# Nanobody swaps against an ankyrin repeat protein

The site on this ankyrin repeat domain-containing protein from Actinomycetes posed a mixed chemical problem. Exposed leucine and methionine side chains lay among aspartates and glutamates, so a nanobody had to cover the nonpolar patches while leaving the nearby charges either paired or solvated. All structures and outcomes described here were computed, and none came from an assay.

Target sequence: MTPAHLAVEMEDLPRLRELLDGGADIEEVDGELTLLQHAIDTEIDGHTQTGEPLHVDVTAYLLARGADPLASPLASGAGSALHMAQLRGHWLAVALIEAFVKRRG

Starting nanobody: ELQLVESGGGLVQAGGSLTVSCAASGSISGIVVLGWSRQAPGKERELVAGIYRFGHTRYADTVKGRFTISRDNAKNTLYLQMNSLKPEDTAMYYCAAYTPENYPSAEPNYWGQGTQVTVSG

Predicted starting complex, target first:
Amino acid sequence: MTPAHLAVEMEDLPRLRELLDGGADIEEVDGELTLLQHAIDTEIDGHTQTGEPLHVDVTAYLLARGADPLASPLASGAGSALHMAQLRGHWLAVALIEAFVKRRG
Amino acid sequence: ELQLVESGGGLVQAGGSLTVSCAASGSISGIVVLGWSRQAPGKERELVAGIYRFGHTRYADTVKGRFTISRDNAKNTLYLQMNSLKPEDTAMYYCAAYTPENYPSAEPNYWGQGTQVTVSG
């Protein structure tokens, strides 16, 4: 697991910021997931498995840093981050990504 | 505290299949990553496969498409299904766990005793 993917897994935004500022690849793939896909997975699974309120802060930060929610890297095998958010029922991430995509478009 | 016990190793012919298991007990709620590493004689220990706490998986390039990691949360058991085995897969296979106590280091901090897999041919 790369340092950036570990920071996403731990939901450690200050550390993730340091790594991205230091040149970590925003589209980095580890465990067949991009950082954005990993964030969506961690956020929704954290909600469903622990009962904690659904949050979207890691996803939002990665989008703000330029992560592509429509990218579907062959190495990831998981489809796009938007597709994952839709499939997993991460409605906050879907709403945020759709707004970002519309703004780009 | 956290204990990991491997089983299911053995002798198998090249091209064959084998499943190894790892039973986790003790303080399991804090585990962030569970995985398999292997060490052949005279070689360094290498990561084979891992599963993150929420279910996504990672594989070494040398085993992609041949090995499948899975977890049974009801039994607290990690599995590695190994197909199309080659003589170079011969190694001691270790179950490993990562907990937040080791953060920000990414190195596993709990290890099992290992189970031997030998592929003949």
């Amino acid at each position: 697991m790369t340092p950036a993917h570990l920071a996403v897994e731990m939901e450690d935004l200050p550390r993730l910021r340091e790594l991205l500022d230091g040149g970590a690849d925003i589209e980095e793939v580890d465990g067949e997931l991009t950082l954005l896909q990993h964030a969506i997975d961690t956020e929704i699974d954290g909600h469903t498995q622990t009962g904690e309120p659904l949050h979207v802060d890691v996803t939002a930060y990665l989008l703000a840093r330029g992560a592509d929610p429509l990218a579907s890297p062959l190495a990831s095998g998981a489809g796009s981050a938007l597709h994952m958010a839709q499939l997993r029922g991460h409605w906050l991430a879907v709403a945020l990504i759709e707004a970002f995509v519309k703004r780009r478009g | 505290e956290l204990q990991l016990v491997e089983s299911g190793g053995g002798l198998v012919q090249a091209g064959g299949s084998l499943t190894v298991s790892c039973a986790a007990s003790g303080s399991i709620s804090g585990i962030v990553v569970l995985g398999w590493s292997r060490q052949a004689p005279g070689k360094e220990r290498e990561l084979v496969a891992g599963i993150y706490r929420f279910g996504h998986t990672r594989y070494a390039d040398t085993v992609k498409g041949r090995f499948t990691i899975s977890r049974d949360n009801a039994k607290n058991t990690l599995y590695l299904q190994m197909n199309s085995l080659k003589p170079e897969d011969t190694a001691m296979y270790y179950c490993a766990a990562y907990t937040p106590e080791n953060y920000p280091s990414a190195e596993p901090n709990y290890w099992g005793q290992g189970t031997q897999v030998t592929v003949s041919g």

Residues are numbered sequentially along each chain, without an antibody numbering scheme. Each mutant was made from the best design so far and compared with it.

## 1. H56R

In CDR2, binder H56 rested against L33 in a target loop. With arginine there, the mutant scored about level with the start and was not kept. R56 held the L33 contact and added a hydrogen bond to the backbone of target G31, while binder Y52 lost its hydrogen bond to target D30. The gain and loss may have cancelled.

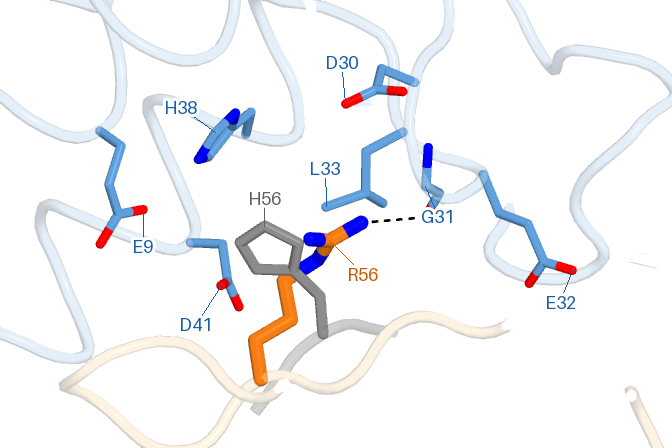
H56R, with the old side chain in gray, the new one in orange and target residues, including D30, G31 and L33, in blue. Each close-up shows one of several predicted models, with close polar atoms joined by dashes; the text follows the consensus of the predictions, so the two can differ.

## 2. F54L

Leucine replaced CDR2 residue F54, which lay against T42, D45, G46 and Q49 on a target helix. The swap was predicted to impair binding and was dropped. The mutant could not be placed reliably on the target. A flat ring probably covered the helix around G46, which has no side chain, better than a smaller, branched group could.

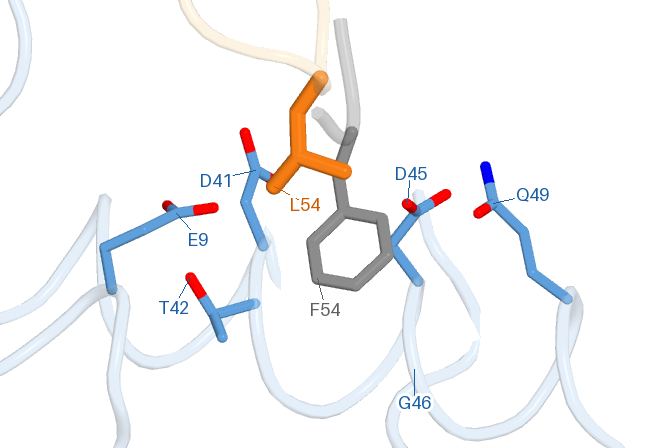
F54L near target T42, D45, G46 and Q49.

## 3. P100M

CDR3 residue P100, which touched target M10, became methionine. The predicted effect was neutral, so proline stayed. M100 met the same target residue, and the hydrogen bond from binder Y52 to target D30 disappeared. The longer side chain apparently found nothing more to cover.

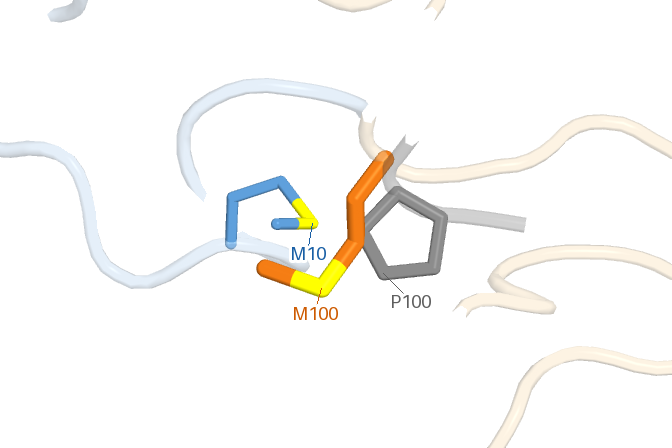
P100M beside target M10.

## 4. R53Y

Binder R53, in CDR2, formed a salt bridge with target E9 and a hydrogen bond to its backbone. The tyrosine mutant scored below the start and was set aside. No dependable binding geometry emerged. Tyrosine lacks arginine's charge and multiple hydrogen bond donors, and probably could not engage both parts of E9.

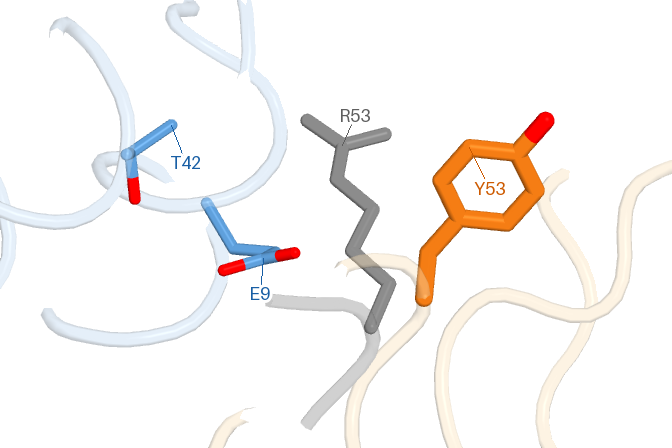
R53Y with target E9 and T42.

## 5. R53P

Proline was next placed at binder R53, the partner of target E9. The predicted effect was negative, and arginine was retained. The model left the nanobody's position uncertain. Proline may have strained the loop, but losing arginine's hold on E9 would explain both swaps at this position.

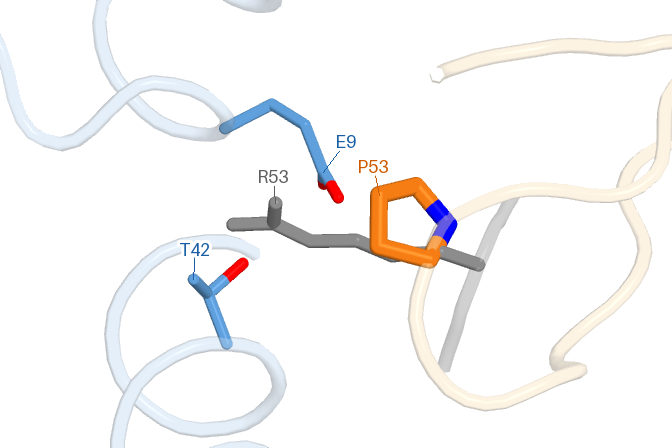
R53P with target E9 and T42.

## 6. S105E

Glutamate replaced CDR3 residue S105, which only grazed target L6. Predicted binding was essentially unchanged, and the swap was not carried forward. E105 remained just as peripheral, and binder Y52 again lost its hydrogen bond to target D30. The added charge probably stayed in solvent.

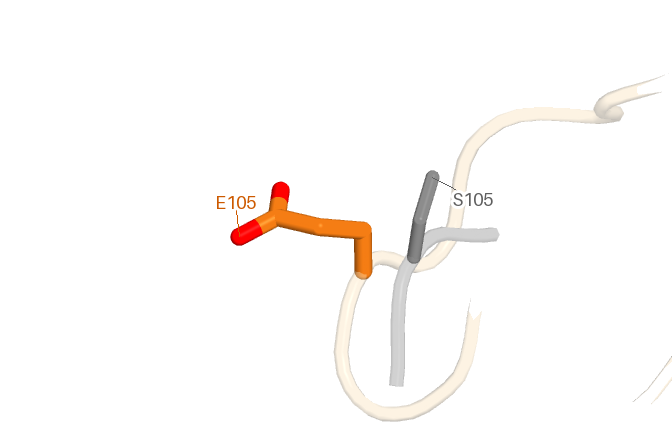
S105E, with no target residue near enough to be drawn.

## 7. P104K

CDR3 residue P104, in marginal contact with target L6, was swapped for lysine. This was predicted to improve binding, and the mutant became the best design so far. K104 lay against target R15, and binder R53 gained a hydrogen bond from its own backbone to target E9. Lysine and arginine are both positive, so the new pair was no salt bridge. Contact between their long side chains, or a loop freed from proline's constraint, may have supplied the benefit.

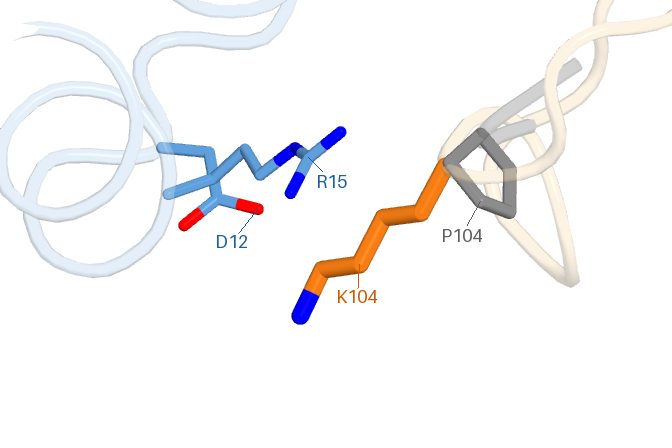
P104K near target D12 and R15.

## 8. V32Y

With P104K in place, tyrosine replaced CDR1 residue V32, which sat against target M10. The mutant scored on a par with the best design so far, and valine stayed. Y32 found no consistent partner, but binder V33 now touched target E9, and binder R53 reached target M10. These contacts may have made up for the lost one.

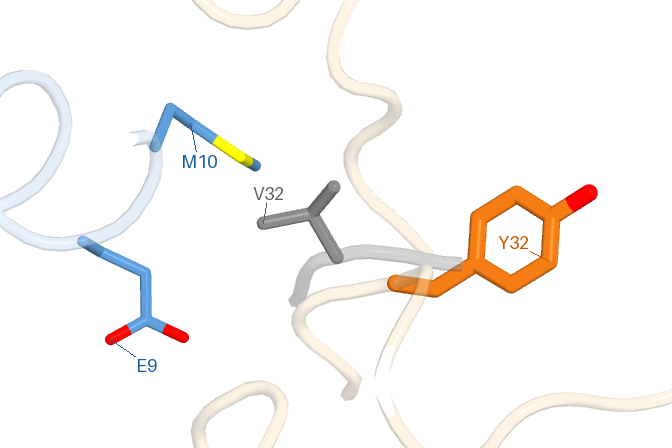
V32Y with target E9 and M10.

## 9. R58K

In CDR2, R58 touched target M1 and formed a salt bridge with target D30. The swap to lysine had little predicted effect and was not adopted. K58 kept the bridge and contacted target G31 instead of M1. Elsewhere, binder Y52 lost its hydrogen bond to D30, and binder R53 lost its salt bridge with target E9. Either positive side chain seemed adequate opposite D30, and the value of R53 probably went beyond its salt bridge.

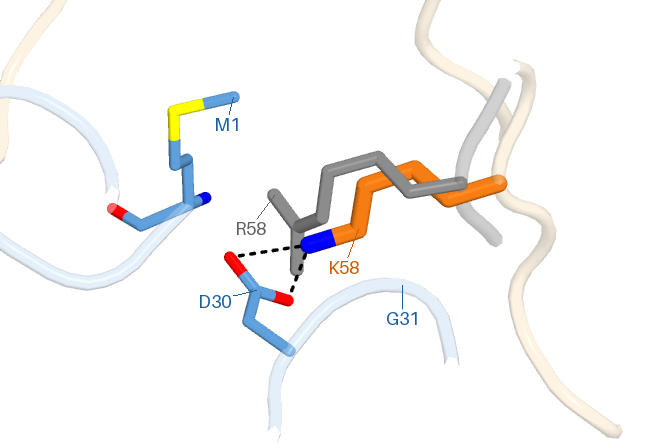
R58K near target M1, D30 and G31.

## 10. F54T

Threonine replaced binder F54, which by now covered target T42, D45, G46, Q49 and T50 and hydrogen bonded to Q49 through its backbone. The mutant scored far below the best design so far and was discarded. It gave no trustworthy arrangement of the complex. As with leucine, a branched side chain probably could not stand in for the ring's broad face.

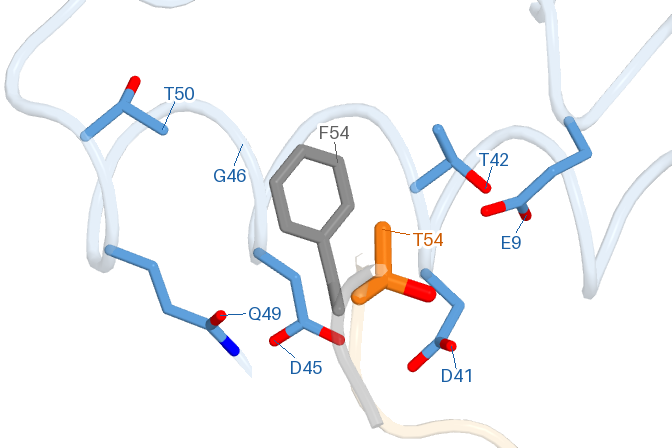
F54T laid onto the earlier design's pose, with target residues including T42, D45, G46, Q49 and T50.

## 11. V32Q

Binder V32, next to target M10, became glutamine. The predicted effect was strongly negative, and the swap was dropped. Without a reliable model of the complex, contacts could not explain why. Since tyrosine had been tolerated without touching M10, the trouble may have been a flexible polar amide in a place better suited to nonpolar or aromatic groups.

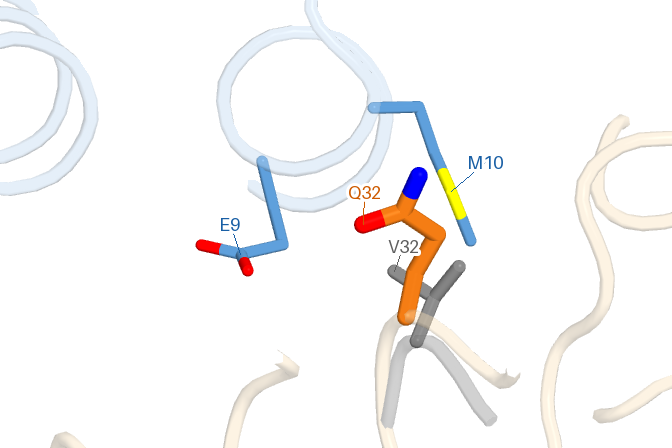
V32Q with target E9 and M10.

## 12. H56W

Tryptophan replaced binder H56, which at this stage touched target L33 and hydrogen bonded to the backbone of target G31. The mutant scored about the same as the best design so far, so histidine remained. W56 reproduced both interactions. Histidine, arginine and tryptophan all served, suggesting room for varied side chains able to donate a hydrogen bond.

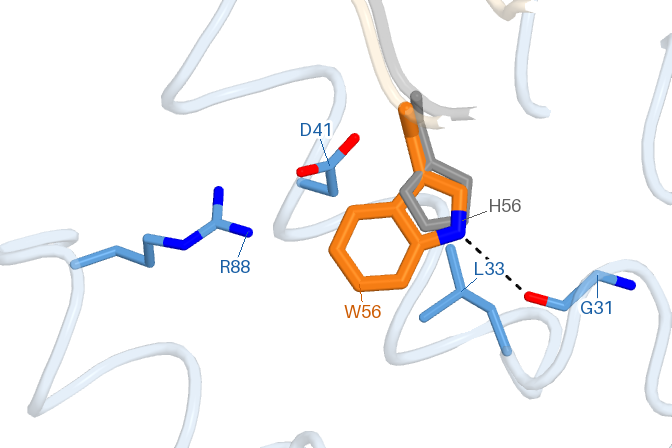
H56W near target G31, L33, D41 and R88.

## 13. Y98L

CDR3 residue Y98, which leaned on target L6, was swapped for leucine. This was predicted to improve binding greatly, and Y98L/P104K became the best design so far. L98 still touched L6, while binder R53 gained contact with target M10. That contact had also appeared with V32Y to no benefit, so the contacts alone did not explain so large a gain. A compact aliphatic side chain may have fitted L6 more closely and let the loops settle.

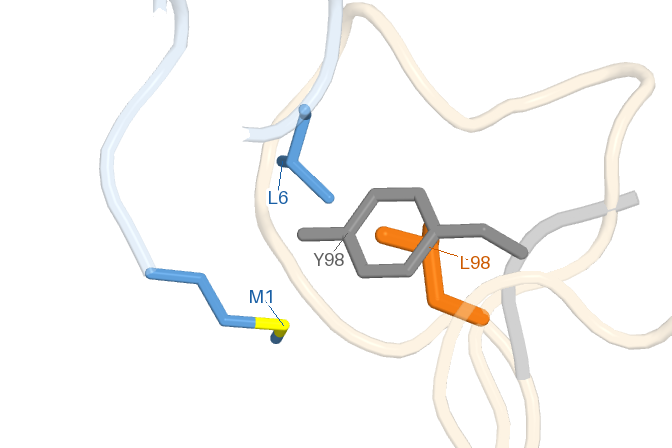
Y98L beside target M1 and L6.

## 14. A106V

Valine replaced CDR3 residue A106, which scarcely reached target P3 and L6. The predicted effect was positive, and the swap was carried forward with the previous two. V106 made full contact with both target residues. Its two extra methyl groups probably filled a gap over this nonpolar patch.

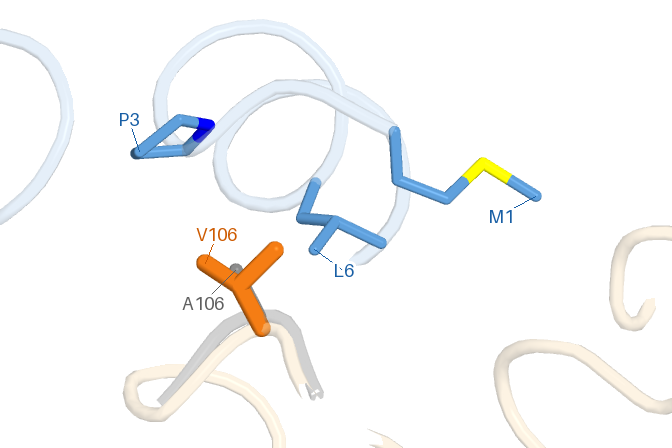
A106V with target M1, P3 and L6.

## 15. F54K

Binder F54 still spanned the target helix from T42 to T50 when lysine was put in its place. The swap was predicted to impair binding severely and was not kept. K54 touched target E9, T42, D45 and G46 and made a backbone hydrogen bond to E9, but missed Q49 and T50. Binder R53 lost its packing against E9, and binder H56 lost its hydrogen bond to target G31. Even with acidic neighbors, a positive charge apparently could not make up for the ring.

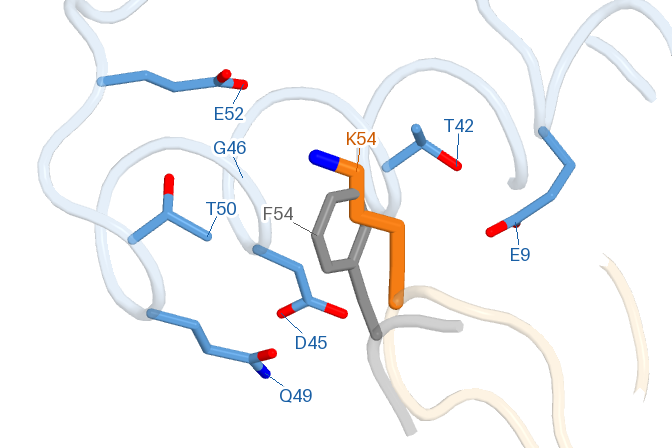
F54K among target residues including E9, T42, D45, G46 and Q49.

## 16. F54S

Serine was then tried in place of binder F54, opposite the same target helix. The mutant scored far below the best design so far, and phenylalanine stayed. S54 hydrogen bonded to target E9 through both backbone and side chain, but the helix contacts vanished, and binder R53 lost its packing and salt bridge with E9. The small polar residue probably left the helix uncovered and may have competed with R53.

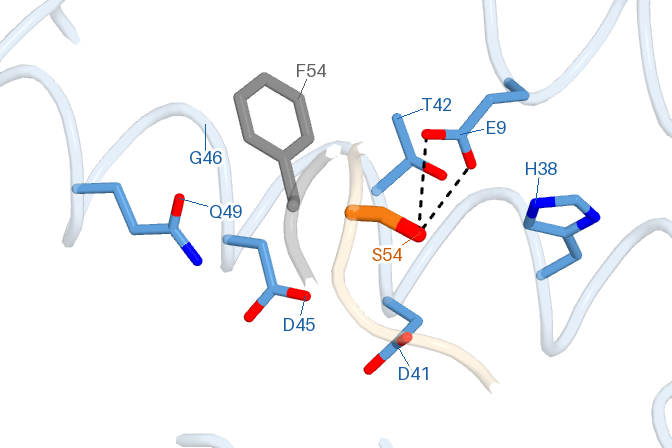
F54S among target residues including E9, T42, D45 and Q49.

## 17. V106G

Glycine replaced binder V106, which covered target P3 and L6. The predicted effect was negative, so valine was retained. G106 only brushed L6, and binder K104 lost contact with target R15. Valine had now scored above both alanine and glycine, consistent with a need for nonpolar bulk, though glycine may also have loosened the loop.

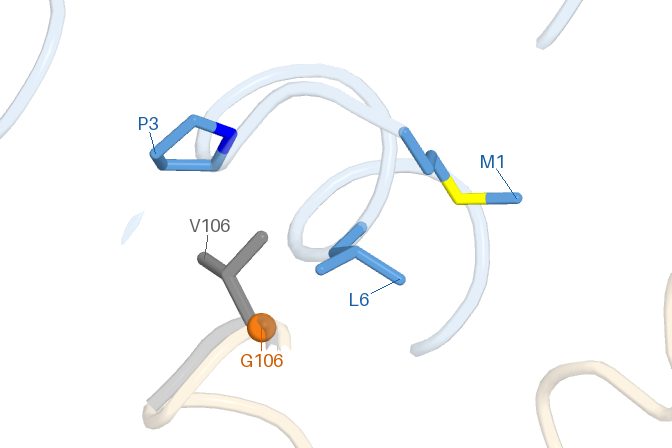
V106G with target M1, P3 and L6.

## The best design and what the target wants

The best design overall was Y98L/P104K/A106V, which scored far above the start and had a confidently predicted interface.

Its sequence: ELQLVESGGGLVQAGGSLTVSCAASGSISGIVVLGWSRQAPGKERELVAGIYRFGHTRYADTVKGRFTISRDNAKNTLYLQMNSLKPEDTAMYYCAALTPENYKSVEPNYWGQGTQVTVSG

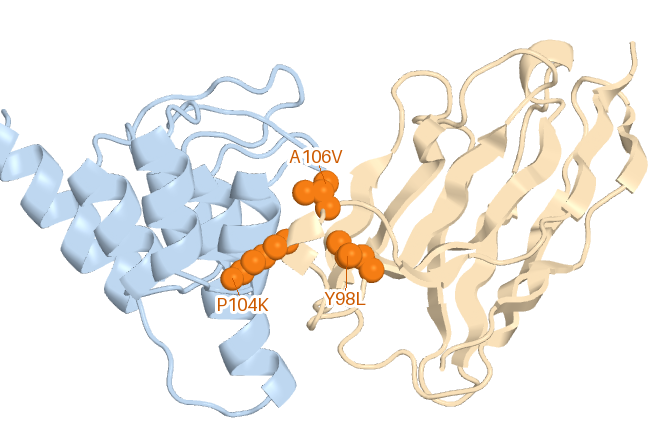
The whole complex, with the target in pale blue, the binder in pale orange and the Y98L/P104K/A106V side chains as orange spheres.

In CDR3, the predictions favored medium-sized aliphatic side chains: leucine at binder position 98 against target L6, and valine at 106 against target P3 and L6. They also preferred lysine to proline at binder position 104, beside target R15. In CDR2, they favored phenylalanine at 54 across the target helix around G46, and arginine at 53 against target E9.

Other binder positions were more permissive. Position 58 accepted either arginine or lysine opposite target D30, position 56 accepted several hydrogen bond donors, and the single swaps at 100 and 105 made little difference. Binder Y52 lay against target M1, E9 and H38, binder Y103 covered target L6, A7 and M10 and hydrogen bonded to D12, and framework K64 paired with target E32. These three were never varied, so their importance remained untested.

The predictions argued against replacing the ring at binder position 54 with branched, small polar or positive side chains, and against tyrosine or proline at 53, glutamine at 32 and glycine at 106. Overall, they favored a binder that kept its arginine and aromatic ring in CDR2 and fitted compact nonpolar CDR3 side chains against the target's first helix.